Researcher: The site on FAD:protein FMN transferase from Amnimonas aquatica combines a strand's backbone hydrogen-bonding groups with hydrophobic patches and scattered charges. How can a 69-residue minibinder satisfy them all?

The target: MGEGAGVDDLAATLESLGVRDYLVGVAGSLRSLGRRPDGRTWQLAIEQPDGSGRPAQLLDLPAGGAISTSGSYRNYFEADGVRYSHTIDPSTGRPITHRGVSVTVVSPDPADVTLADAWATALNVLGPERGLALAEARGIAAYFIERTDDGFRSRHSSAFEPFLKH

The starting binder: EYVIFTFSGHVLLMIPVKYKNKFYAIRVYYDDDGKKIEIYVKSDDDDDEFRKKLIKLALKYFKKLGYNI

In silico complex, binder last:
Amino acid sequence: MGEGAGVDDLAATLESLGVRDYLVGVAGSLRSLGRRPDGRTWQLAIEQPDGSGRPAQLLDLPAGGAISTSGSYRNYFEADGVRYSHTIDPSTGRPITHRGVSVTVVSPDPADVTLADAWATALNVLGPERGLALAEARGIAAYFIERTDDGFRSRHSSAFEPFLKH
Amino acid sequence: EYVIFTFSGHVLLMIPVKYKNKFYAIRVYYDDDGKKIEIYVKSDDDDDEFRKKLIKLALKYFKKLGYNI
Repeated sequence: MGEGAGVDDLAATLESLGVRDYLVGVAGSLRSLGRRPDGRTWQLAIEQPDGSGRPAQLLDLPAGGAISTSGSYRNYFEADGVRYSHTIDPSTGRPITHRGVSVTVVSPDPADVTLADAWATALNVLGPERGLALAEARGIAAYFIERTDDGFRSRHSSAFEPFLKH
Repeated sequence: EYVIFTFSGHVLLMIPVKYKNKFYAIRVYYDDDGKKIEIYVKSDDDDDEFRKKLIKLALKYFKKLGYNI
């Protein structure tokens, strides 16, 4: 079962029970609608990829929405101190070689979670250079985190700007 | 205040909801060692029928995802 389809099925089930305010997530894909009990929007963040648990960027989805993150920094296993798992480039059948760590795609339409998942996966494979260029060309709201010599940095498409929260 | 990350490799399922002005949250995740799957439940009212329904829903759906419980 795909993450997006799982999110949609769960959201539909919650709605059938009369739930109109939720944030449902399956792995890296999320669908939100409504508000918290205190009247504020659901508080979402993109995680720093350094294992600290700190946010890299807070998000604002005031009318709900769909969010999907694809990345490799927590989808690995280690054996004998060696990290083995990376996202596989489907054109080569081998691990990706760019420095991108994660890509988060958002949409203000909660129904777009499967589409956001597909874009996040594709953009993660392309990496921040090619992926950001594609996101700009297609108007996709995408946020990239990439590894640097000193840590991590982020870049985002212009379509992502409305979802930034300070 | 409740902060929910969009990507966390150890969280498999999460269901924070507001229902009849009460807060409920379920998270299903791998523990720190990555060996066990754990369920965390938070609710404003620990003794109500919706909480019980939500837990059952989370467990049923988690099994549909193909993970072992």

Modeller: Every structure and binding outcome here is computed, not measured. The binder's first strand pairs with the target's strand around L23 and G25, its N-terminal loop follows target Q43 to A45, and its helix lies against target L10. Each trial is compared with the running best, initially this design.

Researcher: Does Y2K/L57G/L65A make the binder bind better?

Modeller: No, predicted binding is far worse, with no reliable pose. Binder loop residue Y2 only grazes the target, but helix residue L57 covers target L10, T13 and L14, and L65 meets target V26. Shrinking both leucines plausibly strips away hydrophobic packing.

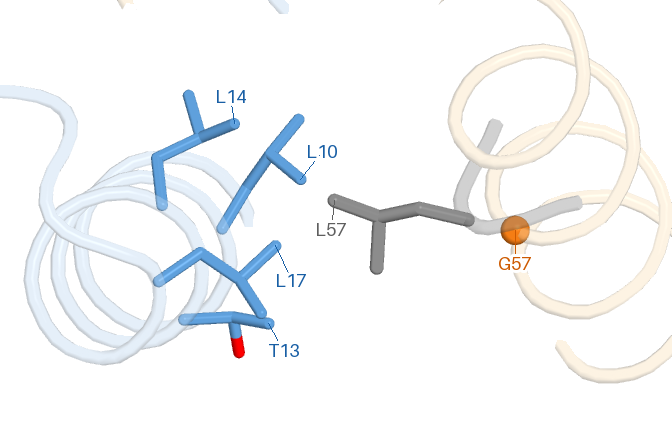
L57G near target L10, T13 and L14, with the old side chain gray, the new residue orange and the target's residues blue. In every panel, a dashed line is a polar contact in that particular model; the text goes by what most predictions agree on, which may be fewer bonds.

Researcher: Tell me what K18E/F23M/Y61W does to affinity.

Modeller: It lowers predicted affinity sharply, leaving placement uncertain. Binder strand residue K18 forms a salt bridge with target D21, which glutamate might repel. But the binder's second-strand F23, against target P37 and W42, and helix Y61, against target D9 and L10, change too.

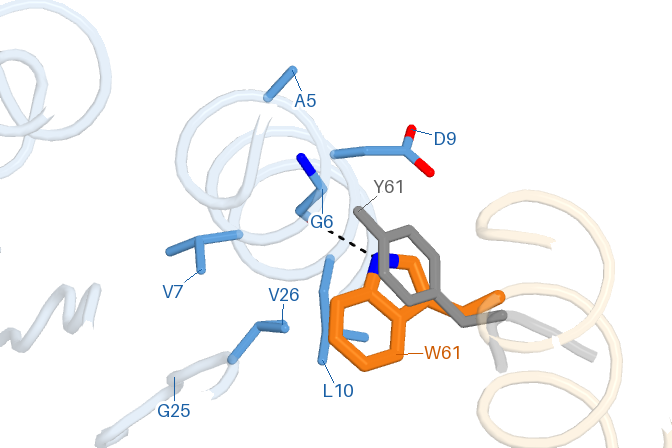
Y61W near target D9, L10 and V26.

Researcher: Does Y2E/N21Y improve binding, or is it a liability?

Modeller: It's a large predicted liability, with no dependable pose. These binder loop residues originally just brush the target, Y2 at R36 and Q43, and N21 at P37, so the contacts don't explain it.

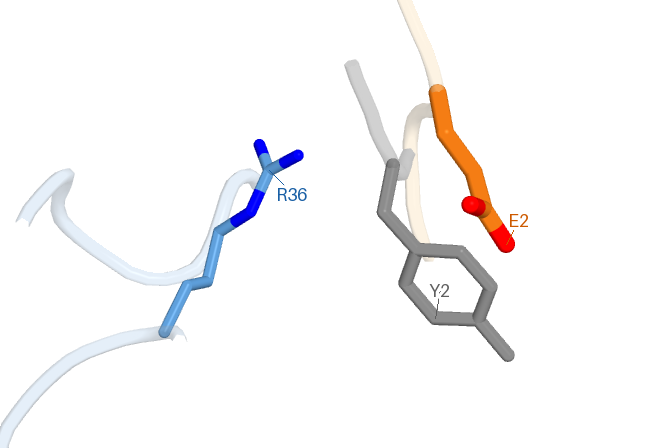
Y2E near target R36.

Researcher: Does V3Y/K18E/Y61E push affinity up or down?

Modeller: Far down, the model predicts, without settling on a pose. Binder V3 originally rests against target Q43. The new glutamates would face target D21 and D9, so repulsion is plausible, though not isolated.

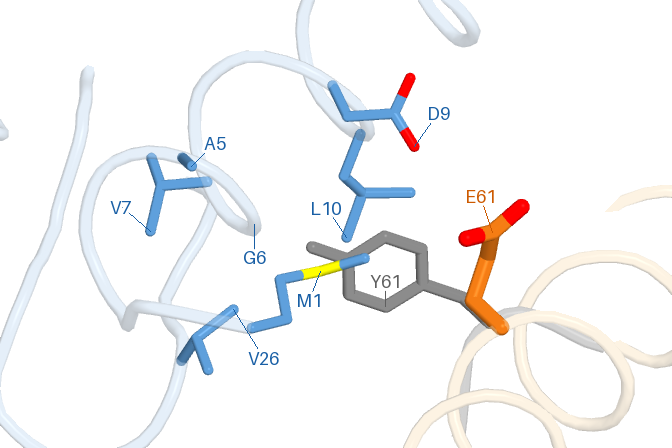
Y61E near target D9 and L10.

Researcher: How does L12F/M14V/L65I affect recognition of the target?

Modeller: Predicted recognition suffers, and the pose is uncertain. Binder strand residues L12 and M14 hydrogen-bond to the backbone of target A27 and G25. Valine may lack methionine's reach to target L30, though reshaping L65 against target V26 could also matter.

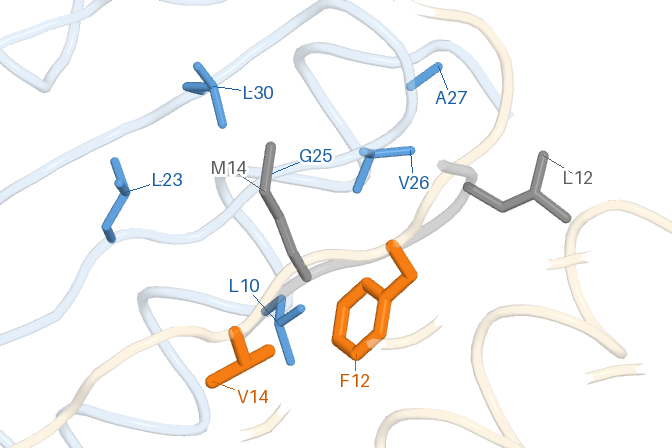
M14V and L12F near target G25, A27 and L30.

Researcher: Does F5H/F7E/L57E give better binding?

Modeller: No, computed binding is far worse, with no trustworthy pose. In the binder's loop, F5 lies against target A45, E47 and P55, and F7 against target T69 and Y73. Making these and L57 polar probably sacrifices hydrophobic burial.

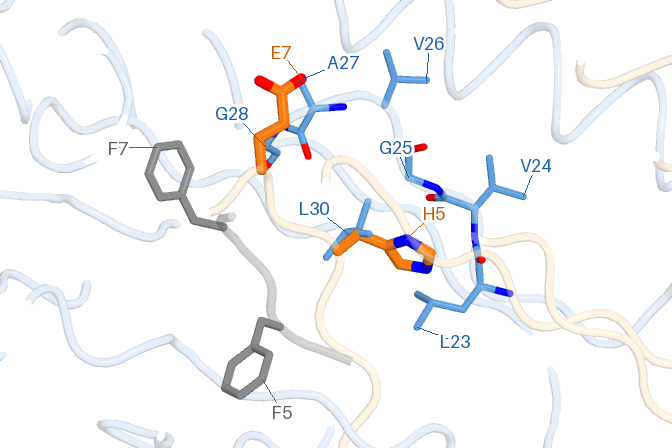
F5H and F7E, shown with target L23 through G28 and L30.

Researcher: What does L12I do to affinity?

Modeller: It leaves predicted affinity about unchanged. The strand's backbone bond to target A27 gives way to light contact with target L10 and G25, and binder K64 trades its salt bridge with target D9 for packing against target M1. Neither bond looks essential.

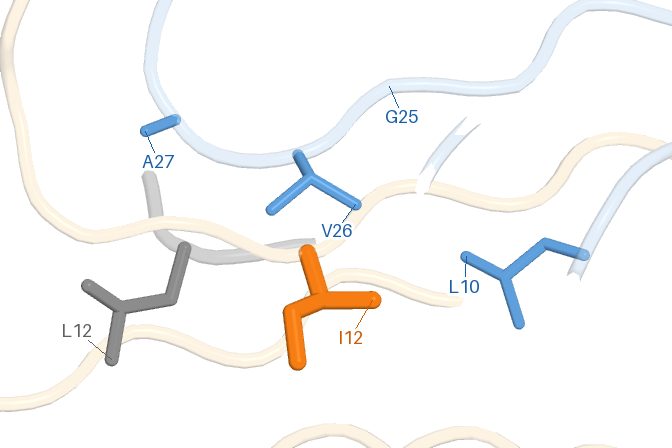
L12I near target L10, G25 and A27.

Researcher: Is V17Y an improvement or a liability?

Modeller: A severe predicted liability, with no clear pose. Valine on the binder's strand nestles against target V19 and Y22, where a tyrosine ring probably lacks room.

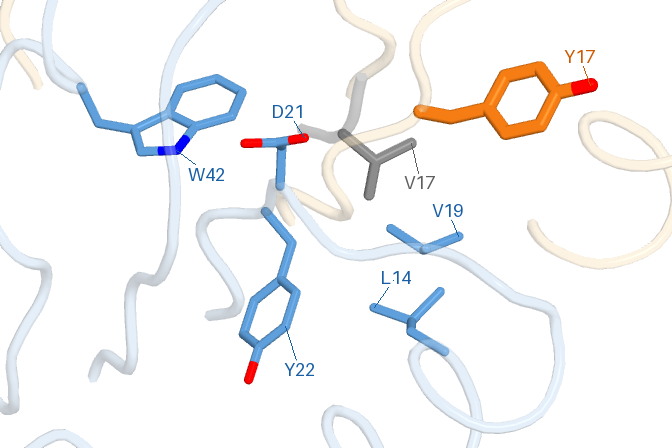
V17Y near target L14, V19 and Y22.

Researcher: Which way does E1K/K64L/L65A push affinity?

Modeller: Steeply down in the prediction, with placement unresolved. The binder's terminal E1 pairs with target R40, and its helix K64 with target D9. These mutations remove both charge pairings and shorten the side chain meeting target V26, so the causes are entangled.

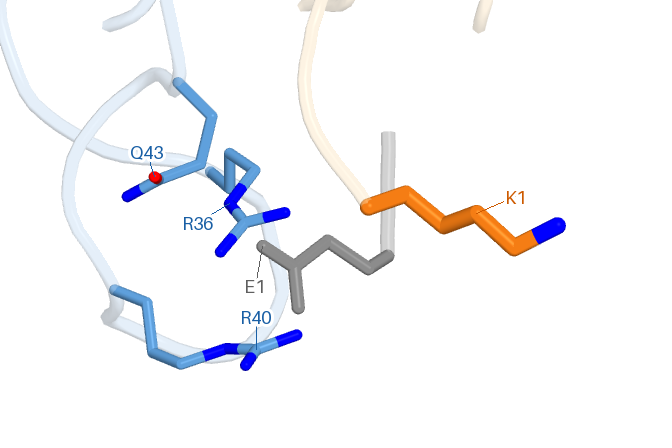
E1K near target R36, R40 and Q43.

Researcher: Help me understand the effect of F7W on recognition.

Modeller: Predicted recognition improves, and this becomes the running best. Tryptophan keeps the loop's contacts with target T69 and Y73 and adds target S102, although binder F5 loses target R54. The broader ring seems to cover this surface better.

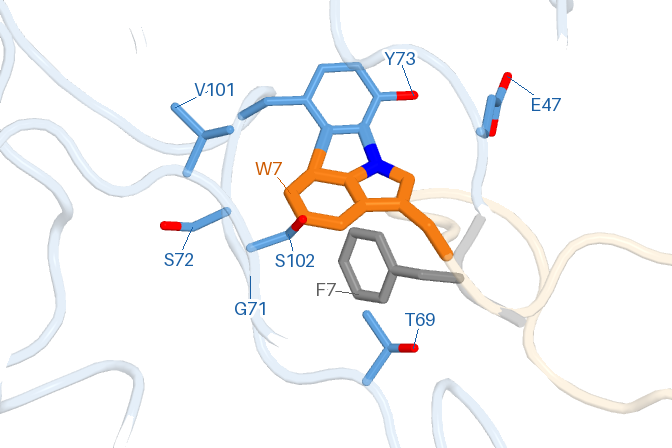
F7W near target T69, Y73 and S102.

Researcher: Does H10Y/K64F make it bind better?

Modeller: No, it is predicted to bind worse. Binder loop position 10, previously without a steady partner, reaches target R74, while F64 swaps the salt bridge with target D9 for contact with target M1. Since that bridge also disappears with L12I, its loss is an incomplete explanation.

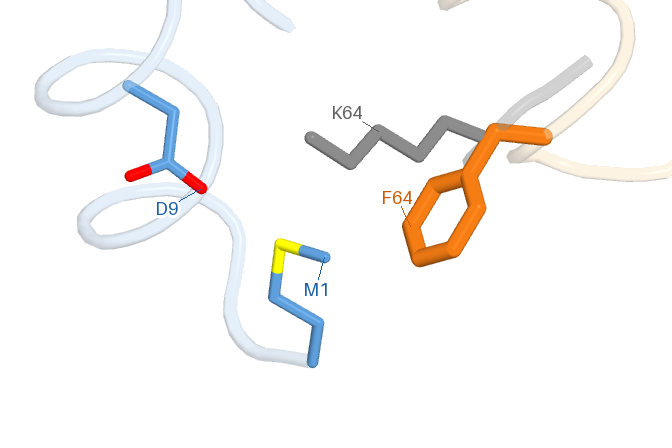
K64F near target M1 and D9.

Researcher: Tell me what M14F/P16Y does to affinity.

Modeller: It raises predicted affinity, and both mutations join the running best. Binder F14 keeps the backbone bond to target G25 and extends its packing from target L30 to L23, V24 and G25. Y16 retains proline's contacts with target L23 and W42, and tyrosine generally suits strands better. Either could be responsible.

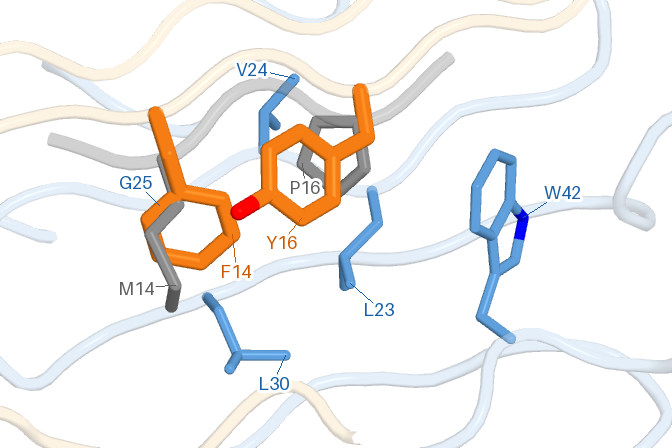
M14F and P16Y near target L23, L30 and W42.

Researcher: Does K18S help binding or harm it?

Modeller: Neither; it's predicted to be neutral. Serine loses the salt bridge with target D21 but keeps the backbone bond to it and the contacts with target R36 and P37. The positive charge appears dispensable.

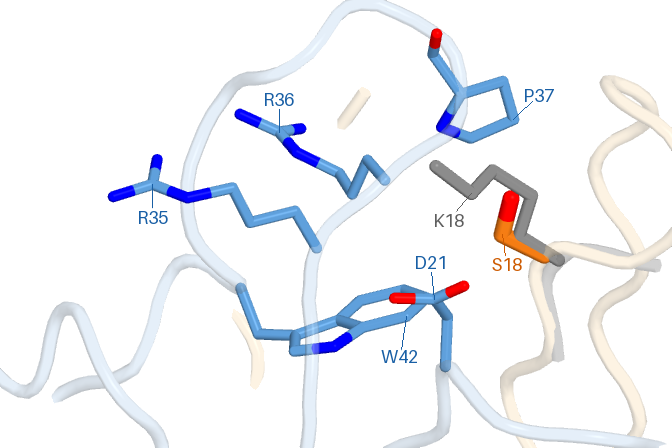
K18S near target D21, R36 and P37.

Researcher: Does F14L/F23I move affinity up or down?

Modeller: Neither direction, the prediction suggests. Binder L14 keeps its backbone bond to target G25 but packs only against target L23, while binder I23 holds target P37 and loses W42. Neither ring seems essential.

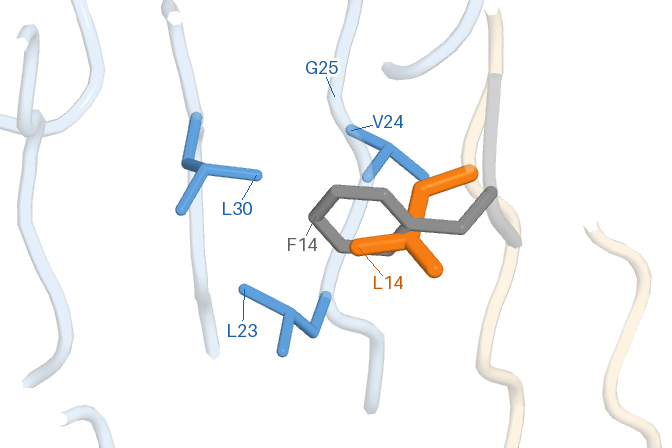
F14L near target L23, G25 and L30.

Researcher: How does L13I/F14R/K18S affect recognition?

Modeller: Predicted recognition improves, and all three enter the running best. On the binder's strand, R14 gives up some packing but keeps target L30 and adds a hydrogen bond to target A27's backbone. I13 grazes target V26 as well as G25, and S18 again drops the salt bridge. K18S alone is neutral, which points toward the other mutations without separating them.

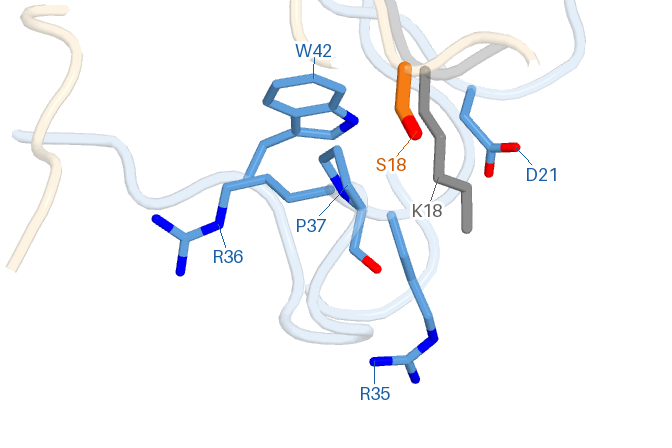
K18S near target D21, R36 and P37.

Researcher: Does W7I/D33K/L57I improve binding?

Modeller: No, predicted binding stays about the same. Binder I7 keeps target T69 but loses G28 and Y73, and I57 keeps target T13 but loses L10 and L14. Binder loop position 33 loses its faint touch on target F77. The contacts don't explain this tolerance.

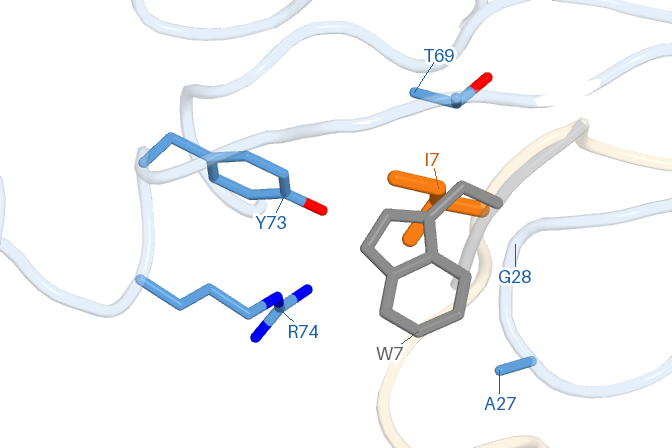
W7I near target G28, T69 and Y73.

Researcher: What does V3P/G9R/K53E do to affinity?

Modeller: It leaves computed affinity essentially unchanged. In the binder's loop, P3 adds target A45 and L58 to its Q43 contact, while R9, replacing an unengaged glycine, brings like charge near target R74. These effects may cancel. Binder helix position 53 has no steady partner either way.

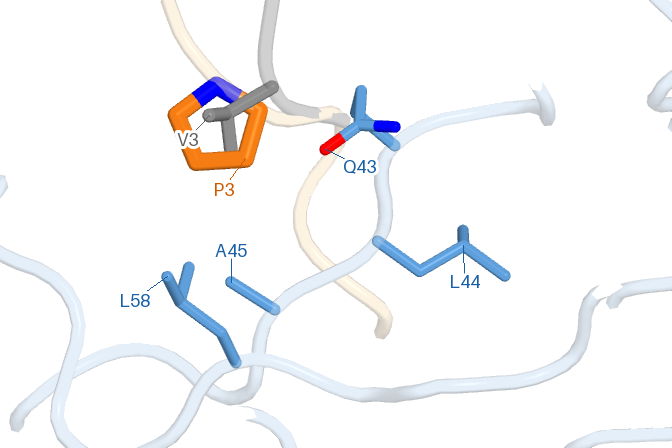
V3P near target Q43, A45 and L58.

Researcher: Which design is best overall?

Modeller: The one carrying F7W/L13I/M14R/P16Y/K18S, which has a confidently modelled interface and is predicted to bind far better than the start.

Its sequence: EYVIFTWSGHVLIRIYVSYKNKFYAIRVYYDDDGKKIEIYVKSDDDDDEFRKKLIKLALKYFKKLGYNI

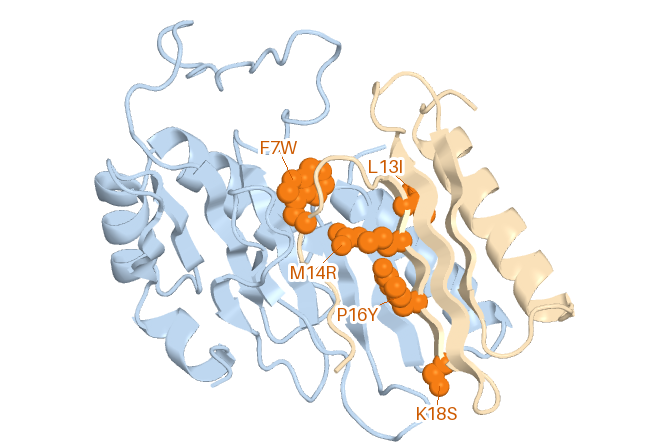
The final complex, with the target pale blue, the binder pale orange and side chains that differ from the start as orange spheres.

Researcher: What does this target want from a binder?

Modeller: The predictions favor backbone pairing, from binder positions 14, 16 and 18 to target G25, L23 and D21, and from 4 and 6 to target Q43 and A45. Around that, they favor hydrophobic side chains at binder 4, 5, 57 and 65, tryptophan over phenylalanine at 7, and compact valine at 17. The best design has arginine at binder 14, combining packing with a hydrogen bond, tyrosine at 16 against target W42, and tyrosine at 61, hydrogen-bonding to target D9 and T13. Binder 18 needs no charge.

The clearest thing to avoid is tyrosine at binder 17. On evidence from combined mutations only, the predictions also disfavor acids facing target D9 or D21, polar replacements in the hydrophobic patches, and glycine or alanine in place of binder L57 and L65.